# Nanobody mutations against an Actinomycetota DUF4926 domain-containing protein

Target, a DUF4926 domain-containing protein from Actinomycetota bacterium: MLTMDYRMVDVLNADQLEENDLIGIAESIVKIISITPTKEGFVLIHEDEYGEKDVLEIFDDEQFELFILE

Starting nanobody, numbered sequentially along the chain: QVQLVESGGGSVQAGGSLRLSCAASGVTGLLIYMGWFRQAPGKQREFVAAISISGGNTYYADSVKGRFTITRDNAKNTMYLQMDSLKPEDTAVYYCNAQVIDSSGIYTAYWGQGTQVTVSS

This is the structural model for those sequences.
């Protein structure tokens, strides 16, 4: 894949996330594949730059950096 | 080929207003965001504002919050930036930007040619 430059543009609460958002998780930037509500938040399926998918359970008030590609 | 064409730039006195437009054409993938960046001479390009296509959510750099408003006209496939209470520090070339996922799932950014905004004190 090509070299990517990411620009952080905001910090979002979990309930503001949308599919296809690029967000920071730990030290990586991932694409949100799906968002499924739970009692206290959401379950995210996300994909890293290598195409590897993972699952993360989050609470409603958790915050994530939002990125766009520059 | 995606093309973004900015218009509406110009010169104005401090405290004045301008409205920028960005018309998008040739989008064949999934448009995720449209937005604005700006670059003053000798400075790095900086984020100004963005709007999500799906949710209509808006995001602003701290330096423009409360003064700039980004909107989108779905019928015209056009995005607008209303710039009020302009300051000399807003002087820059403003670039329209679009975030698109193509049919292969590749995330790509597209840029317009830029439109000059000049704010005199």
């Amino acid at each position: 894949m090509l070299t990517m430059d990411y620009r952080m543009v905001d910090v979002l609460n979990a309930d503001q996330l949308e599919e296809n958002d690029l967000i920071g998780i730990a030290e990586s930037i991932v694409k949100i594949i799906s968002i499924t509500p739970t009692k206290e938040g959401f379950v995210l399926i996300h994909e890293d730059e290598y195409g590897e998918k993972d699952v993360l359970e989050i609470f409603d008030d958790e915050q994530f950096e939002l990125f766009i590609l520059e | 080929q995606v093309q973004l064409v900015e218009s509406g730039g110009g010169s104005v006195q401090a405290g004045g207003s301008l409205r920028l437009s960005c018309a998008a054409s040739g989008v064949t993938g999934l448009l995720i965001y449209m937005g604005w960046f700006r670059q003053a001479p000798g400075k790095q390009r900086e984020f100004v504002a963005a709007i999500s296509i799906s949710g209509g959510n808006t995001y602003y750099a701290d330096s423009v919050k409360g003064r700039f408003t980004i909107t989108r006209d779905n019928a015209k496939n056009t995005m607008y930036l209303q710039m009020d209470s302009l300051k000399p520090e807003d002087t820059a070339v403003y670039y329209c930007n679009a975030q698109v996922i193509d049919s292969s799932g590749i995330y790509t950014a597209y840029w317009g040619q830029g439109t000059q905004v000049t704010v005199s004190s």

All structures and binding effects described here come from computation, not experiment.

## p.Gly55Ser

With p.Gly55Ser in CDR2, the modelled interface improves over the starting design. Glycine hydrogen-bonds to target Glu18 through its backbone. Serine also bonds to Glu18 and brings a small hydroxyl group, which probably suits the carboxylate. This mutant becomes the parent sequence.

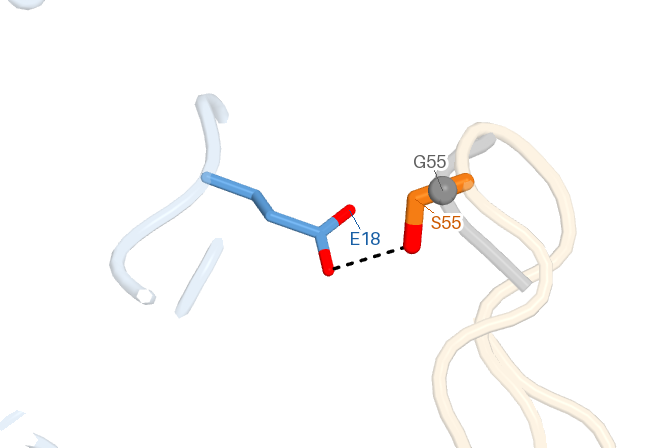
Binder p.Gly55Ser beside target Glu18, with the old side chain gray, the new one orange and target residues blue. These views use one predicted model apiece and draw its polar contacts as dashes; the description keeps to bonds found in a majority of the models.

## p.Tyr33Asp, p.Asn57Ser and p.Ile101Phe

The mutant combining p.Tyr33Asp, p.Asn57Ser and p.Ile101Phe is expected to be a much weaker binder. In the parent sequence, Tyr33 of CDR1 hydrogen-bonds to target Asp21 and rests against target Ile68, Asn57 of CDR2 bonds to target Glu18, and Ile101 of CDR3 touches target Asn20. The mutant cannot be placed reliably on the target. An aspartate facing Asp21 could be repulsive, but the three mutations cannot be judged separately, and none is kept.

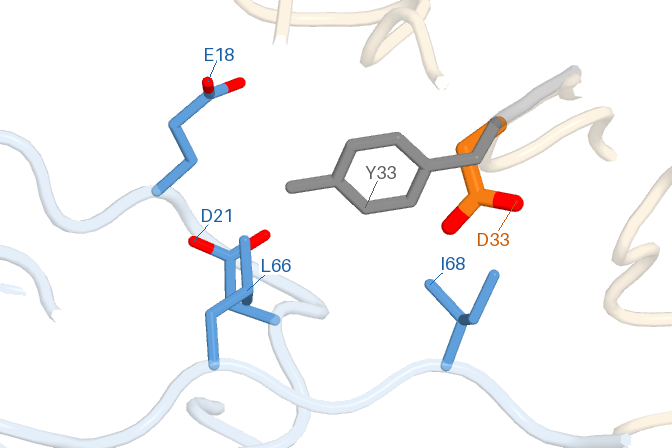
Binder p.Tyr33Asp, overlaid on the parent's pose, with target Glu18, Asp21, Leu66 and Ile68.

## p.Gln99Asn

The CDR3 mutation p.Gln99Asn is expected to give a stronger binder. Asparagine keeps glutamine's contact with target Leu69, including the hydrogen bond to its backbone, but gives up target Ile68. Nearby, binder Asn97 gains a bond to the Leu69 backbone and binder Ala109 reaches target Glu70. The shorter amide may let the loop settle closer to this strand. The mutation joins Ser55 in the parent sequence.

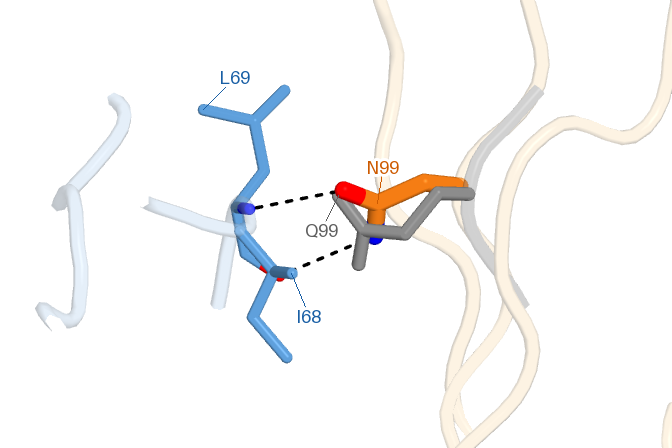
Binder p.Gln99Asn with target Ile68 and Leu69.

## p.Tyr59Trp

The modelled interface deteriorates sharply with p.Tyr59Trp in CDR2. Tyrosine lies against target Asp10, Leu12 and Leu66. Tryptophan trades Leu12 for Val9 and adds a hydrogen bond to Asp10, while binder Asn57 loses its bond to target Glu18. The larger ring may fit this patch poorly and disturb the neighbouring loop, so Tyr59 stays.

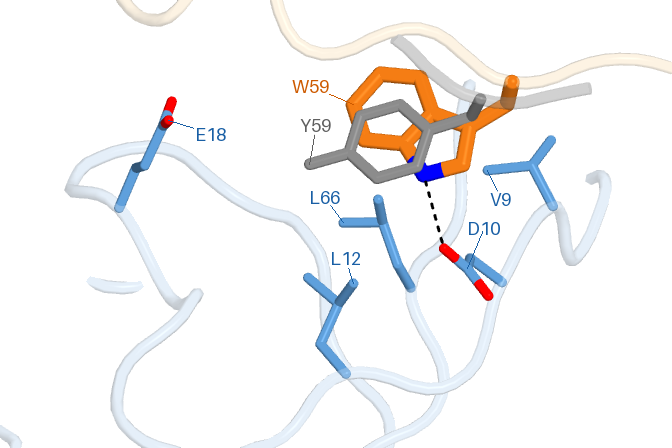
Binder p.Tyr59Trp among target Val9, Asp10, Leu12, Glu18 and Leu66.

## p.Ile101Leu

After p.Ile101Leu in CDR3, the modelled interface is essentially unchanged. The side chain's contact moves from target Asn20 to target Lys31, apparently an even exchange between similar aliphatic residues. The parent sequence retains isoleucine.

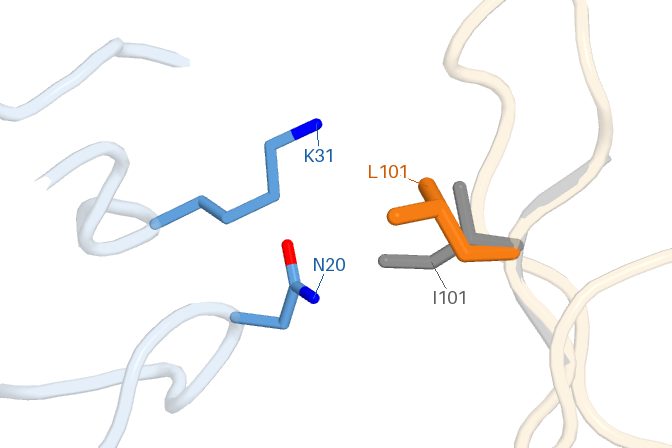
Binder p.Ile101Leu near target Asn20 and Lys31.

## p.Ser52Lys

Introducing p.Ser52Lys into CDR2 is expected to make a weaker binder. Serine hydrogen-bonds to target Glu18, whereas lysine lies along it, forms salt bridges with Glu18 and Asp21, and bonds to the target backbone at Glu19. Binder Tyr59 gains target Val9, but binder Asn97 loses its bond to the target Leu69 backbone. Despite the matching charges, the long side chain may shift the nanobody at CDR3's expense. Ser52 remains.

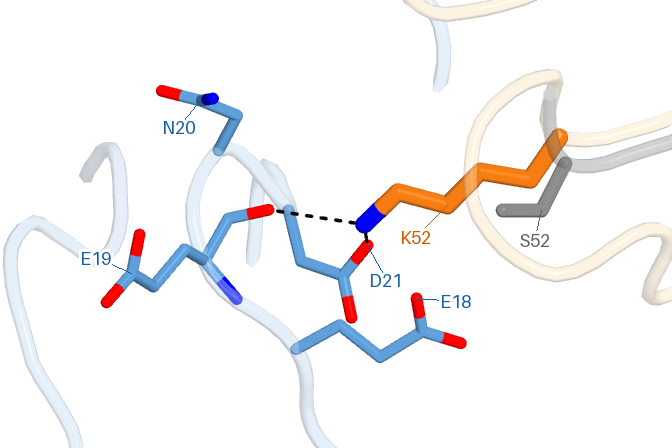
Binder p.Ser52Lys with target Glu18, Glu19, Asn20 and Asp21.

## p.Asn97Val

With p.Asn97Val in CDR3, the modelled interface deteriorates. Asparagine hydrogen-bonds to the backbone of target Leu69, while valine only grazes that residue. Exposed backbone needs a polar partner, and the loss of one is the likely cost. The mutation is dropped.

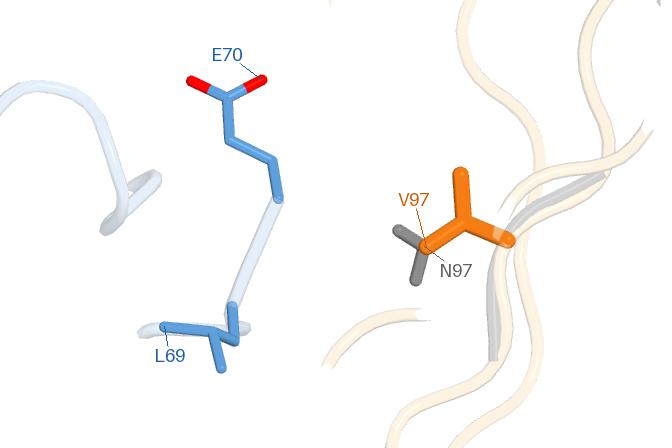
Binder p.Asn97Val beside target Leu69 and Glu70.

## p.Asn57Trp

The p.Asn57Trp mutant is expected to be a far weaker binder. The CDR2 hydrogen bond to target Glu18 gives way to a marginal contact. That alone does not explain so large an effect, and the bulky, rigid ring may be hard to accommodate beside this acidic loop. The parent sequence is unchanged.

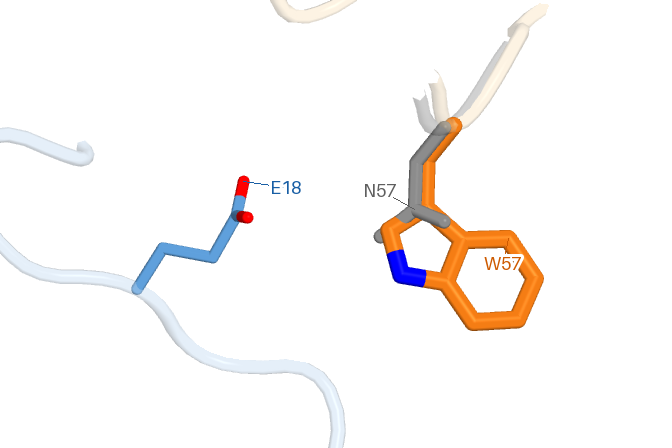
Binder p.Asn57Trp next to target Glu18.

## p.Asn97Met, p.Gly105Thr and p.Ala109Lys

When CDR3 carries p.Asn97Met, p.Gly105Thr and p.Ala109Lys, the modelled interface deteriorates. Met97 leans on target Ile68 in place of bonding to the Leu69 backbone. Thr105, like glycine, only brushes target Lys31. Lys109 keeps alanine's contacts with target Leu69 and Glu70, adding a salt bridge to Asp5 and a hydrogen bond to the Glu70 backbone. Losing the Asn97 bond would fit the valine result, but no mutation is isolated here. All three are set aside.

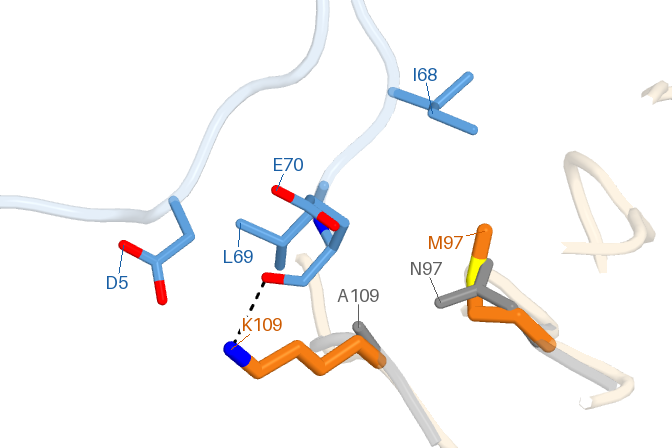
Binder p.Ala109Lys and p.Asn97Met with target Asp5, Ile68, Leu69 and Glu70.

## p.Ile32His

The CDR1 mutant p.Ile32His is expected to bind about as well as the parent sequence. Histidine retains isoleucine's contact with target Asn20, reaches Glu18 and hydrogen-bonds to Asp21. Framework Arg45 gains close contact with target Glu70, but binder Ser54 loses a hydrogen bond to Glu18. The gains and the loss may cancel, and Ile32 stays.

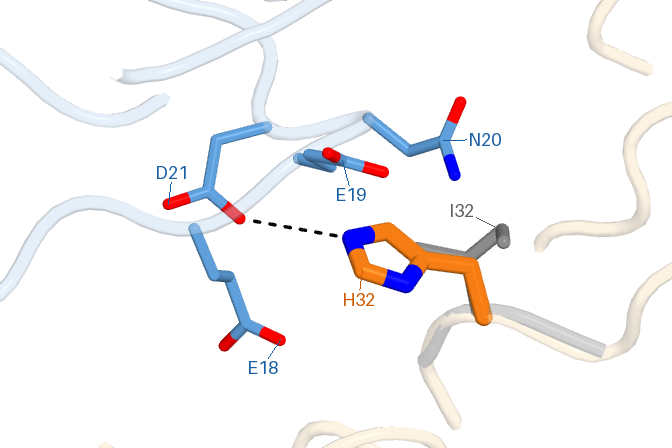
Binder p.Ile32His with target Glu18, Glu19, Asn20 and Asp21.

## p.Asn57Lys

A weaker binder is expected from p.Asn57Lys. The CDR2 hydrogen bond to target Glu18 disappears, and lysine forms no salt bridge, merely skimming target Leu12 and Gln16. A positive charge near an acidic patch seems unhelpful when it finds no partner. The mutation is not carried forward.

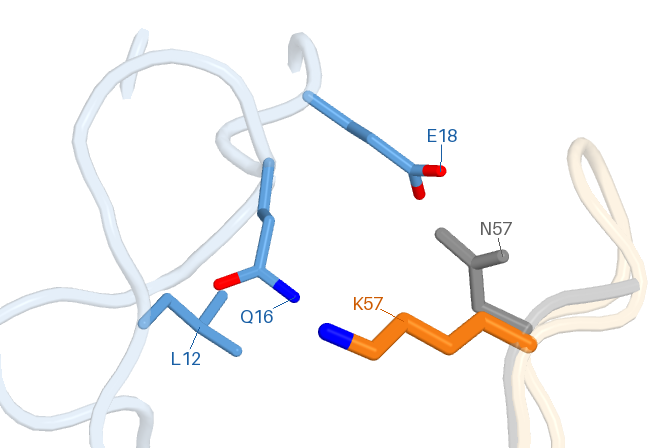
Binder p.Asn57Lys near target Leu12, Gln16 and Glu18.

## p.Asn57Ala

The modelled interface holds steady with p.Asn57Ala. Alanine also forfeits the hydrogen bond and scarcely reaches target Glu18. That bond therefore appears dispensable, which suggests that tryptophan and lysine suffer from the poorly placed side chains they introduce. The parent sequence keeps Asn57.

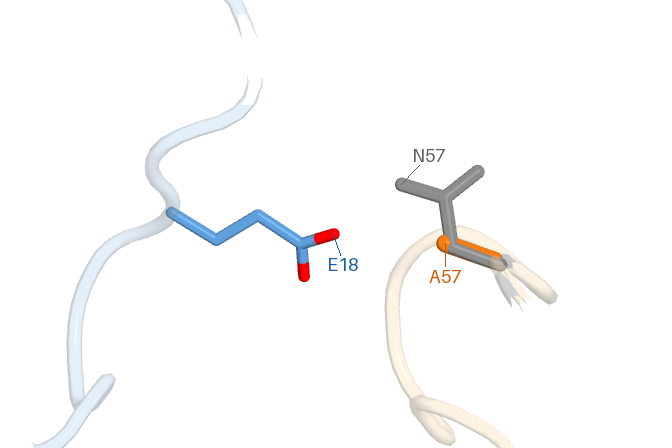
Binder p.Asn57Ala beside target Glu18.

## p.Tyr107Arg

With p.Tyr107Arg in CDR3, the mutant is expected to be a much weaker binder. Tyrosine hydrogen-bonds to the backbone of target Asn20 and nestles against target Leu22, Lys31 and Leu69. With arginine, no dependable binding arrangement emerges. The ring and hydroxyl probably anchor the loop, whereas arginine covers leucines poorly and may be repelled by Lys31. Tyr107 is retained.

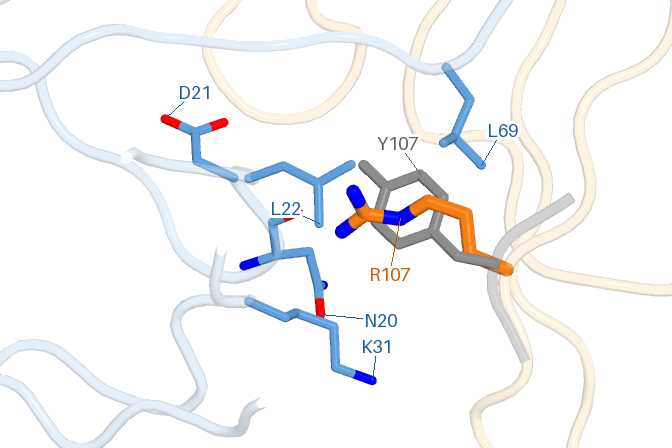
Binder p.Tyr107Arg, overlaid on the parent's pose, with target Asn20, Asp21, Leu22, Lys31 and Leu69.

## p.Tyr33Lys, p.Ser52Arg and p.Ile101Leu

Combining p.Tyr33Lys, p.Ser52Arg and p.Ile101Leu makes the modelled interface deteriorate severely. Lys33 replaces tyrosine's hydrogen bond to target Asp21 with a salt bridge and still touches target Ile68. Arg52 replaces serine's bond to target Glu18 with salt bridges to Glu18 and Asp21. Leu101 sits only loosely near target Asn20 and Lys31, and binder Asn57 loses its Glu18 bond.

Because p.Ile101Leu is neutral alone, suspicion falls on the long cationic side chains, which may crowd each other around Asp21. Their separate effects are unknown, and the parent sequence stands.

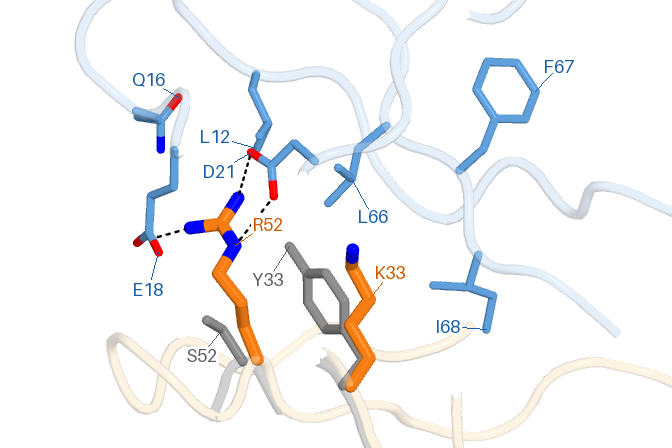
Binder p.Tyr33Lys and p.Ser52Arg with target residues including Glu18, Asp21 and Ile68.

## p.Asn57Arg, p.Tyr59His and p.Thr108Ile

The mutant carrying p.Asn57Arg, p.Tyr59His and p.Thr108Ile is expected to be a stronger binder. Where Asn57 hydrogen-bonds to target Glu18, arginine lies along that residue, forms salt bridges with Glu18 and Asp21, and bonds to the target backbone at Gln16. His59 preserves tyrosine's contacts with target Asp10, Leu12 and Leu66 and adds a hydrogen bond to Asp10. In CDR3, Thr108 grazes target Met4 and Leu69, and isoleucine grazes only Leu69. Binder Ser54 loses its Glu18 bond, and binder Tyr107 its Leu69 contact.

Arginine's forked guanidinium group may engage partners that lysine misses, and histidine bonds to Asp10 without tryptophan's bulk. The gain cannot be assigned to any single mutation, and all three enter the parent sequence.

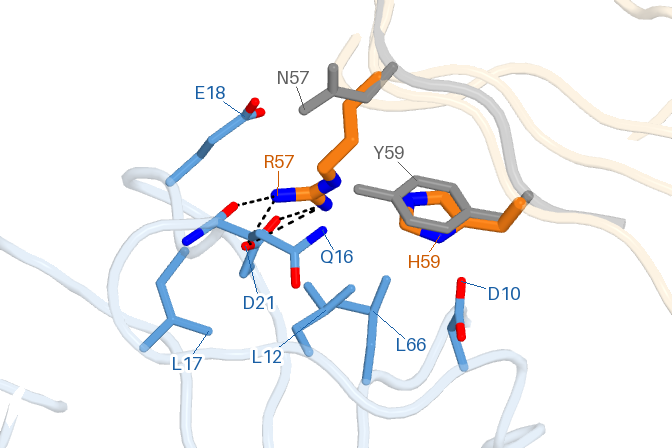
Binder p.Tyr59His and p.Asn57Arg with target residues including Asp10, Leu12, Gln16, Glu18, Asp21 and Leu66.

## p.Ile108Asn

No appreciable change in the modelled interface follows p.Ile108Asn. Both side chains make only glancing contact with target Leu69, so polarity at this CDR3 position seems to matter little. Ile108 stays.

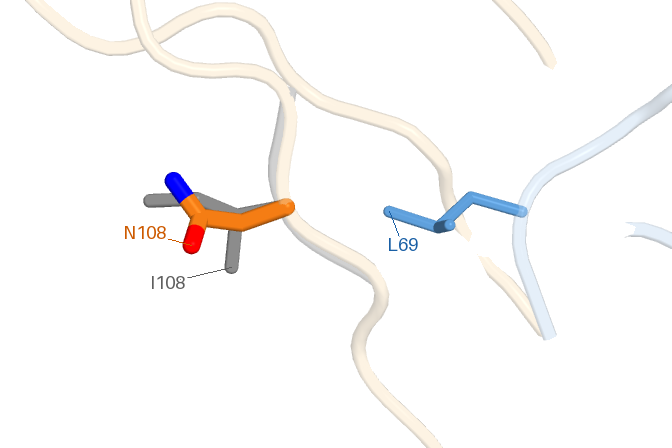
Binder p.Ile108Asn near target Leu69.

## p.Gly105Gln

The p.Gly105Gln mutant is expected to be a comparable binder. In the current parent sequence, the backbone of this CDR3 glycine hydrogen-bonds to target Lys31, which glutamine only brushes. The bond apparently contributes little, and glycine is kept.

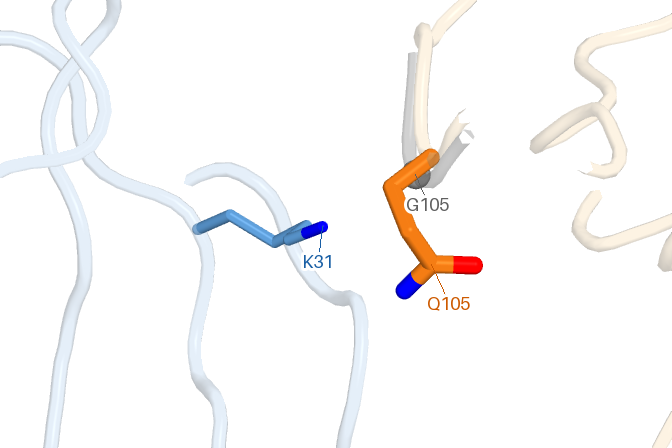
Binder p.Gly105Gln beside target Lys31.

## The resulting design

The best design carries p.Gly55Ser, p.Asn57Arg, p.Tyr59His, p.Gln99Asn and p.Thr108Ile. It is expected to be a far stronger binder than the starting nanobody, and its interface is modelled with confidence.

Final sequence: QVQLVESGGGSVQAGGSLRLSCAASGVTGLLIYMGWFRQAPGKQREFVAAISISSGRTHYADSVKGRFTITRDNAKNTMYLQMDSLKPEDTAVYYCNANVIDSSGIYIAYWGQGTQVTVSS

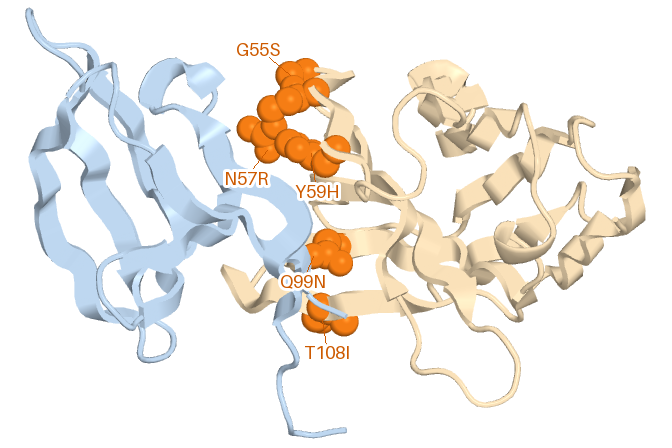
The final complex, with the target pale blue, the binder pale orange and side chains that differ from the start shown as orange spheres.

## What this target wants from a binder

Around target Glu18 and Asp21, the predictions favor small hydroxyl side chains at binder positions 52 and 55, with Tyr33 bonding to Asp21. They also favor Arg57 together with His59, whose compact polar ring meets target Asp10, Leu12 and Leu66, although this pair is tested only alongside Ile108.

Along target Leu69, the predictions favor short amides at binder positions 97 and 99 that bond to the backbone. Binder Tyr107 appears to be an anchor, joining a bond to the target Asn20 backbone with contact against Leu22 and Lys31. Framework Phe37, Phe47, Arg45 and Trp111 together cover target Arg7, Val9, Ile68 and Glu70, with Arg45 forming a salt bridge to Glu70, but none is tested by mutation. Binder positions 32, 101, 105 and 108 tolerate the single substitutions tried.

The predictions disfavor tryptophan at binder positions 57 and 59, lysine at 52 and 57, valine at 97 and arginine at 107. Although the site is acidic, added salt bridges do not reliably improve the modelled interface. Positive charge seems useful only where it reaches a partner without displacing the contacts that hold the loops in place.